# Mutating a minibinder against phosphohistidine phosphatase SixA

Target, phosphohistidine phosphatase SixA from the TACK group: MRRLYIMQHGKAYPKEVDPDRKLTEEGIRETQAIARFLASKHVKISKIFHSGKTRARMTAEIIGEILNVKDIYEAEGLSPLDDPNIWARKVGEFDEDIMLVGHLPHLSKLVTVLLNVDREAVKIRYSGILCLLDEDGRWIIEWYVTPDLI

Starting minibinder: MKRIEIFTEPLGDDKVKITLVDPDGKERELIVKMPSESQQKFLSEAEKAAIAQGDDDPENSLNRLGAELMELFPEHAQSIKDAFEKYLN

All structures and binding effects described here, however plausible, were computed rather than measured.

## Candidate 1: Arg28 to Glu

The Arg28 to Glu variant had lower predicted affinity than the starting design, which served as the baseline. On the binder's third strand, Arg28 had formed a salt bridge with target Glu16. Glutamate put two negative charges together, probably turning attraction into repulsion.

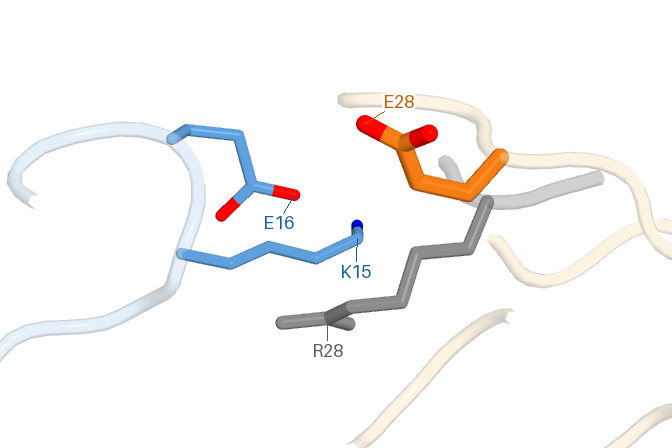
Arg28 to Glu near target Lys15 and Glu16, with the old side chain gray, the new one orange and target residues blue. Throughout, dashed lines are the polar contacts of just the one model drawn; the text follows the consensus of the predictions, so the two can differ.

## Candidate 2: Asn89 to Trp

Owing to Asn89 to Trp, the modelled complex weakened. The binder's terminal asparagine had hydrogen-bonded to target Arg55 and rested against target Pro80. Tryptophan only grazed the surface, suggesting that its bulky ring could not replace the small polar amide.

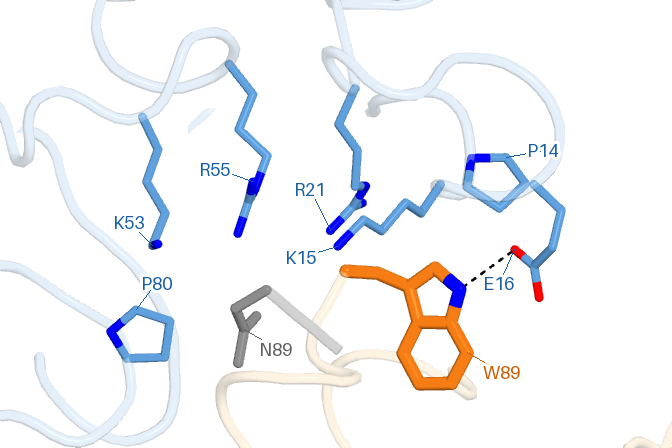
Asn89 to Trp amid target residues including Lys15, Arg21, Arg55 and Pro80.

## Candidate 3: Asp57 to Tyr and Glu59 to Asp

With Asp57 to Tyr and Glu59 to Asp, predicted binding appeared greatly diminished. Binder loop residue Asp57 had lain against target Tyr126 and hydrogen-bonded to it, whereas tyrosine found no lasting contact. In the binder's second helix, Asp59 preserved the salt bridge to target Arg21. This pointed toward position 57, though neither mutation was tested alone.

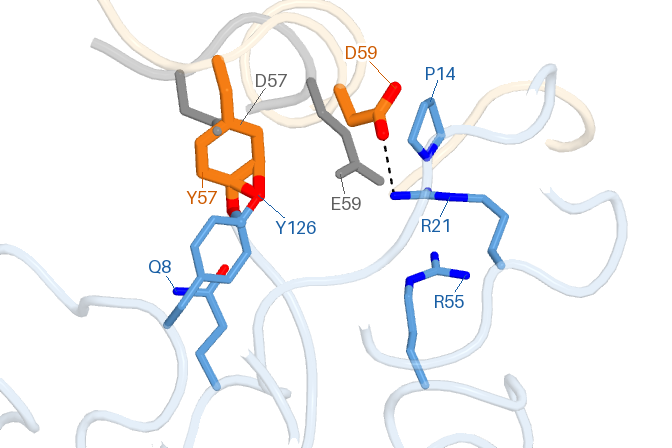
Asp57 to Tyr and Glu59 to Asp, with target Gln8, Pro14, Arg21, Arg55 and Tyr126.

## Candidate 4: Asp57 to Phe and Asn63 to Leu

Carrying Asp57 to Phe and Asn63 to Leu, the binder was severely impaired in predicted binding. Phe57 still touched target Tyr126 but lost the hydrogen bond. In the second helix, Leu63 settled against target Pro80, which asparagine had only brushed. The nonpolar contacts apparently did not offset the polar losses, which extended to target Glu16, Lys53 and Arg55.

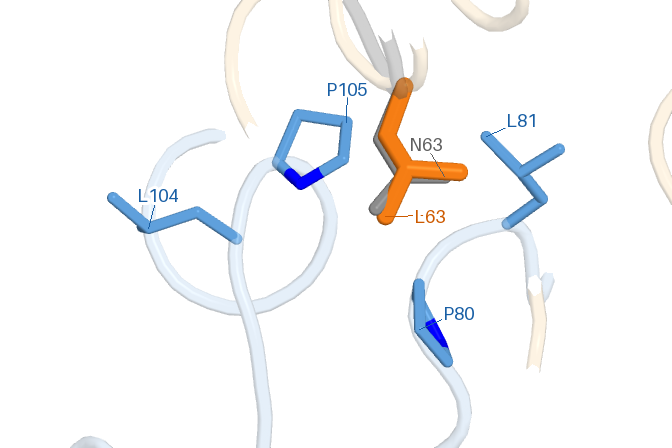
Asn63 to Leu beside target Pro80, Leu81, Leu104 and Pro105.

## Candidate 5: Asn63 to Thr

The Asn63 to Thr variant had lower computed affinity than the baseline. Threonine engaged more closely than asparagine, contacting target Pro80 and hydrogen-bonding to the backbone of target Leu104. However, binder Phe84, Glu85 and Asn89 lost their respective interactions with target Leu81, Lys53 and Arg55, which may have outweighed the local gain.

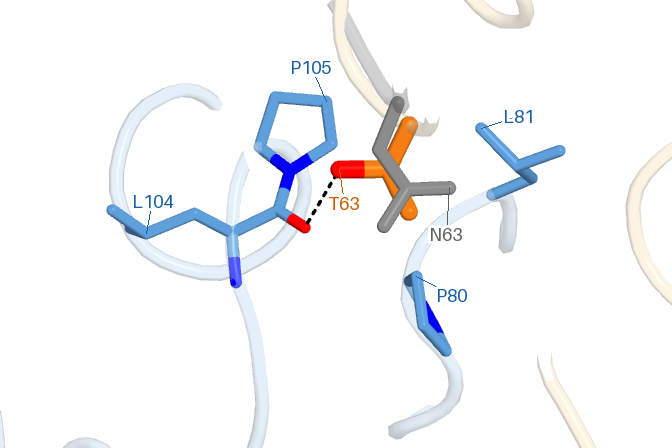
Asn63 to Thr beside target Pro80, Leu81, Leu104 and Pro105.

## Candidate 6: Glu85 to Ser

Glu85 to Ser weakened the modelled complex sharply. From the binder's third helix, Glu85 had formed a salt bridge with target Lys53. Serine, short and uncharged, made no stable contact, and links to target Glu16 and Arg55 also disappeared. The glutamate may therefore have helped position the wider interface.

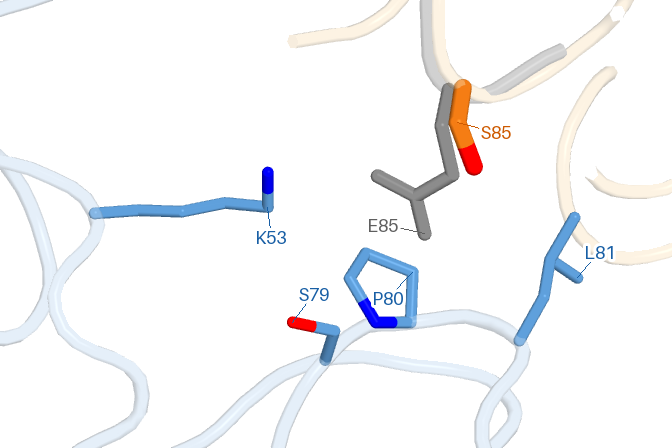
Glu85 to Ser with target Lys53, Ser79, Pro80 and Leu81.

## Candidate 7: Asn63 to Ser and Phe84 to Asn

In the presence of Asn63 to Ser and Phe84 to Asn, predicted binding appeared diminished. Binder position 63 still only skimmed the target. In the third helix, Asn84 retained contact with target Leu81, though an amide probably suited leucine less well than an aromatic ring had. Binder Glu59 also lost its salt bridge to target Arg21. The two mutations' effects could not be separated.

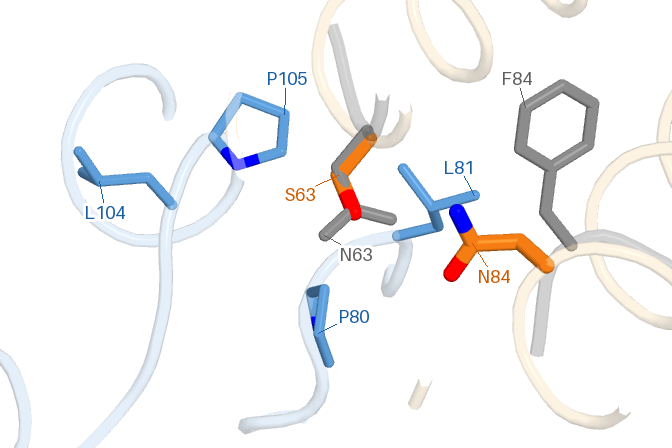
Asn63 to Ser and Phe84 to Asn, with target Pro80, Leu81, Leu104 and Pro105.

## Candidate 8: Arg28 to Leu and Asn89 to Gln

Carrying Arg28 to Leu and Asn89 to Gln, the binder was expected to bind less well than the baseline. Leucine gave up the salt bridge to target Glu16. Glutamine, just one methylene longer than asparagine, kept neither the hydrogen bond to target Arg55 nor the contact with target Pro80. Either mutation could have contributed.

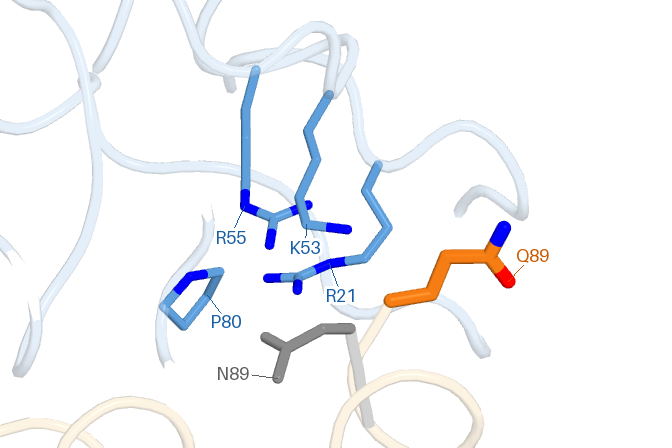
Asn89 to Gln with target Arg21, Lys53, Arg55 and Pro80.

## Candidate 9: Glu85 to Phe

Predicted affinity was far lower for the Glu85 to Phe variant. Phenylalanine removed the charge that had paired with target Lys53. The binder could not be placed reliably, so its new contacts remained unknown.

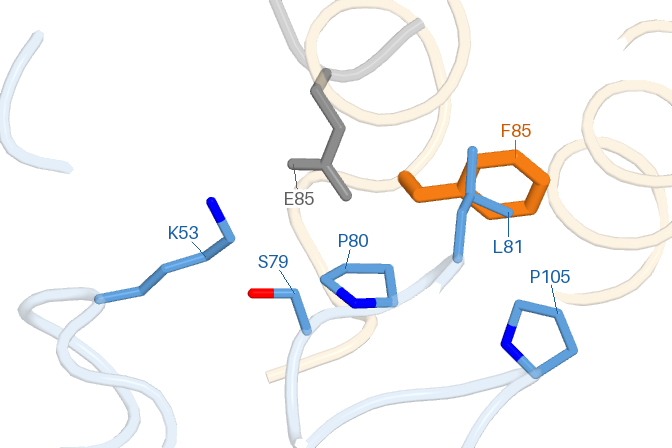
Glu85 to Phe, overlaid on the earlier design's pose, with target Lys53, Ser79, Pro80, Leu81 and Pro105.

## Candidate 10: Asn63 to Met and Met70 to Glu

Owing to Asn63 to Met and Met70 to Glu together, the modelled complex weakened greatly, and no dependable binding arrangement emerged. In the binder's second helix, Asn63 had made only glancing contacts, while Met70 had leaned on target Leu81. A charge beside that leucine was plausibly costly, but its effect was not isolated.

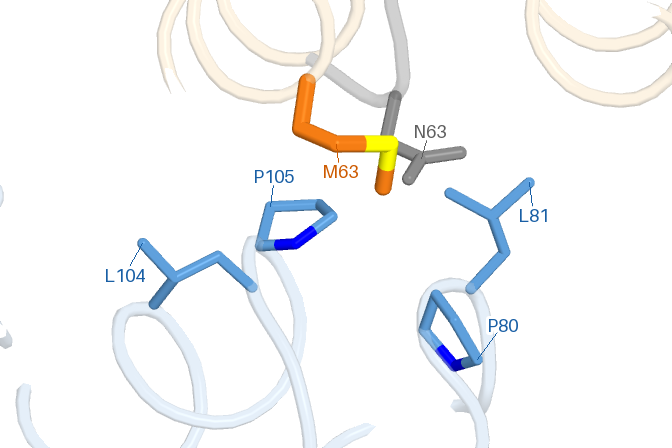
Asn63 to Met with target Pro80, Leu81, Leu104 and Pro105.

## Candidate 11: Glu85 to Pro

With Glu85 to Pro, computed binding appeared greatly diminished, and the binder's placement was uncertain. Like serine and phenylalanine, proline could not form the salt bridge to target Lys53. It may also have distorted the third helix.

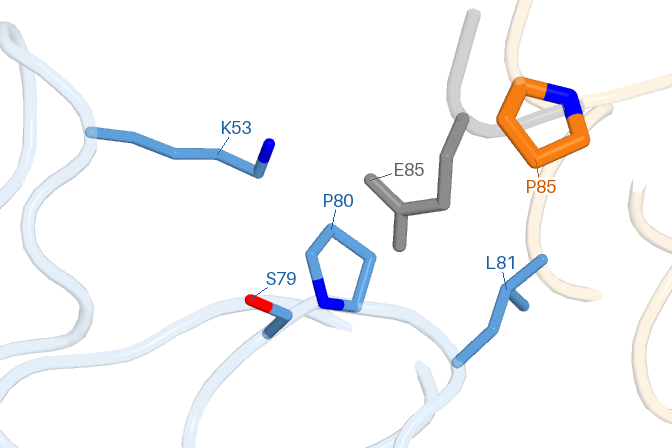
Glu85 to Pro with target Lys53, Ser79, Pro80 and Leu81.

## Candidate 12: Arg64 to Lys and Glu85 to Leu

Carrying Arg64 to Lys and Glu85 to Leu, the binder was strongly impaired in predicted binding. Arg64, in its second helix, had paired with target Glu120 while close to the like-charged target Lys123; lysine instead touched target Pro105. Leu85 lost the bridge to target Lys53. The decline matched the other Glu85 replacements, although Lys64 may have contributed. The starting design remained the baseline.

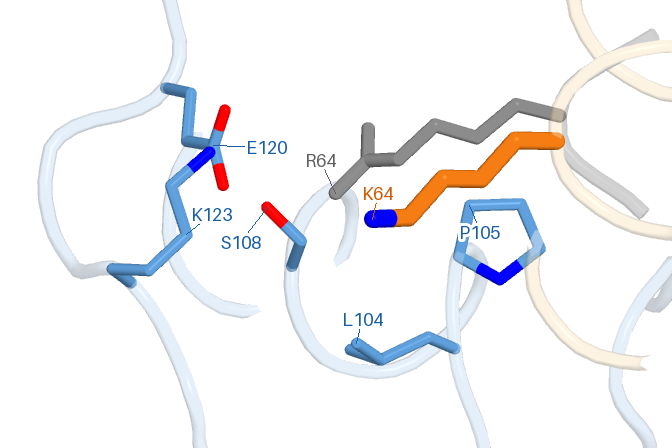
Arg64 to Lys with target Leu104, Pro105, Ser108, Glu120 and Lys123.

## Candidate 13: Pro58 to Met

The Pro58 to Met variant had higher predicted affinity and became the baseline. Neither side chain, at the start of the binder's second helix, consistently touched the target. Nearby, binder Glu59 gained contact with target Pro14, and binder Asn60 a hydrogen bond to target Gln8. Replacing the rigid proline may have let these neighbours sit better.

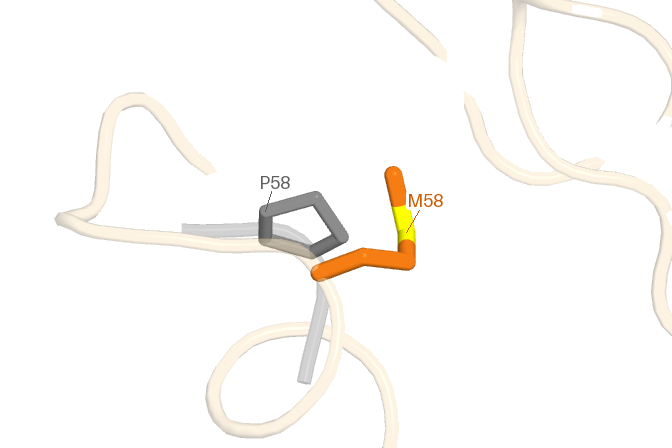
Pro58 to Met, with no target residue close enough to draw.

## Candidate 14: Glu59 to Trp and Gly66 to Ile

Adding Glu59 to Trp and Gly66 to Ile weakened the modelled complex greatly. Tryptophan lay against target Lys15 and Arg21 but forfeited the salt bridge to the latter. Farther along the second helix, isoleucine met target Leu81, which glycine had scarcely reached. Polar links to target Lys15, Lys53 and Arg55 vanished, perhaps because the added bulk shifted the binder. Neither mutation was kept.

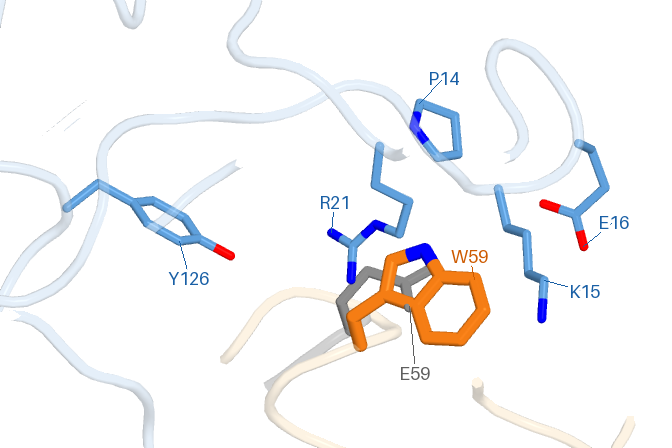
Glu59 to Trp with target Pro14, Lys15, Glu16, Arg21 and Tyr126.

## Candidate 15: Lys86 to Ser

In the presence of Lys86 to Ser, predicted binding appeared much diminished, and the mutation was dropped. This third-helix position kept its backbone hydrogen bond to target Lys15. The contacts gained with binder Met58 disappeared while others formed, leaving the size of the decline unexplained.

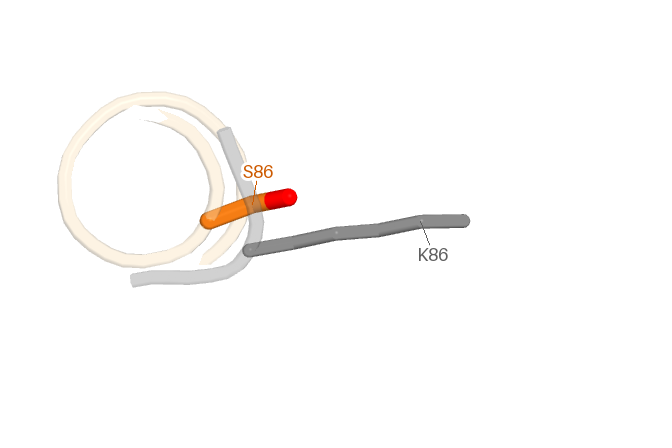
Lys86 to Ser, with no target residue near enough to show.

## Candidate 16: Glu27 to Lys and Gln53 to Val

Carrying Glu27 to Lys and Gln53 to Val, the binder improved in predicted binding over the Met58 baseline, and both mutations were kept. Neither position 27, on its third strand, nor position 53, in a loop, held a target contact before or after. Binder Arg64 even lost its bridge to target Glu120. The contacts did not explain the gain, and neither mutation could be credited alone.

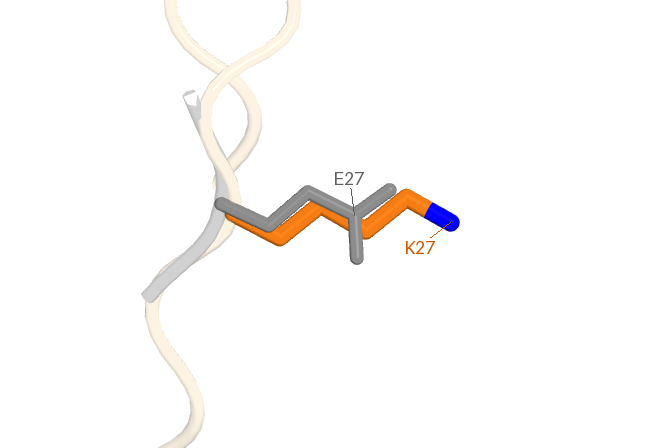
Glu27 to Lys, with no target residue within drawing range.

## What this target wants from a binder

The best design combined Glu27 to Lys, Gln53 to Val and Pro58 to Met. Its interface was modelled with confidence, and its predicted binding was far better than that of the starting design.

Final sequence: MKRIEIFTEPLGDDKVKITLVDPDGKKRELIVKMPSESQQKFLSEAEKAAIAVGDDDMENSLNRLGAELMELFPEHAQSIKDAFEKYLN

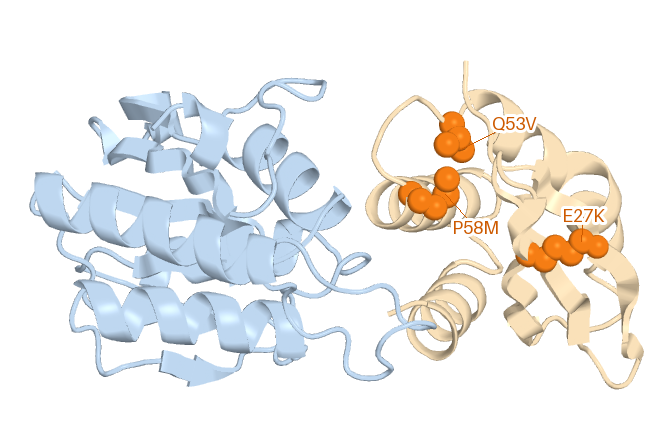
The whole final complex, with the target pale blue, the binder pale orange and side chains differing from the start as orange spheres.

The predictions favored matched charges, most clearly binder Glu85 opposite target Lys53. They also favored binder Arg28 at target Glu16 and, less directly, an acid at position 59 facing target Arg21. Binder Lys26, Glu71 and Lys81 paired with target Glu16, Lys109 and Asp82, respectively, but were never varied.

Compact hydrogen-bonding side chains were favored at binder Asn89, facing target Arg55, and apparently at Asp57, facing target Tyr126. Binder Asn60, also untested, bonded to target Gln8 and Tyr126. Nonpolar Met70 and Phe84 on the binder seemed to suit target Leu81, though the evidence came from paired mutations.

The predictions disfavored removing those charges or adding bulk at the interface, where a new local contact often came with losses elsewhere. Every candidate that replaced binder Asn63 or Lys86 also fell behind. The predicted gains came from preserving the contacting residues and changing positions that had no steady contact with the target.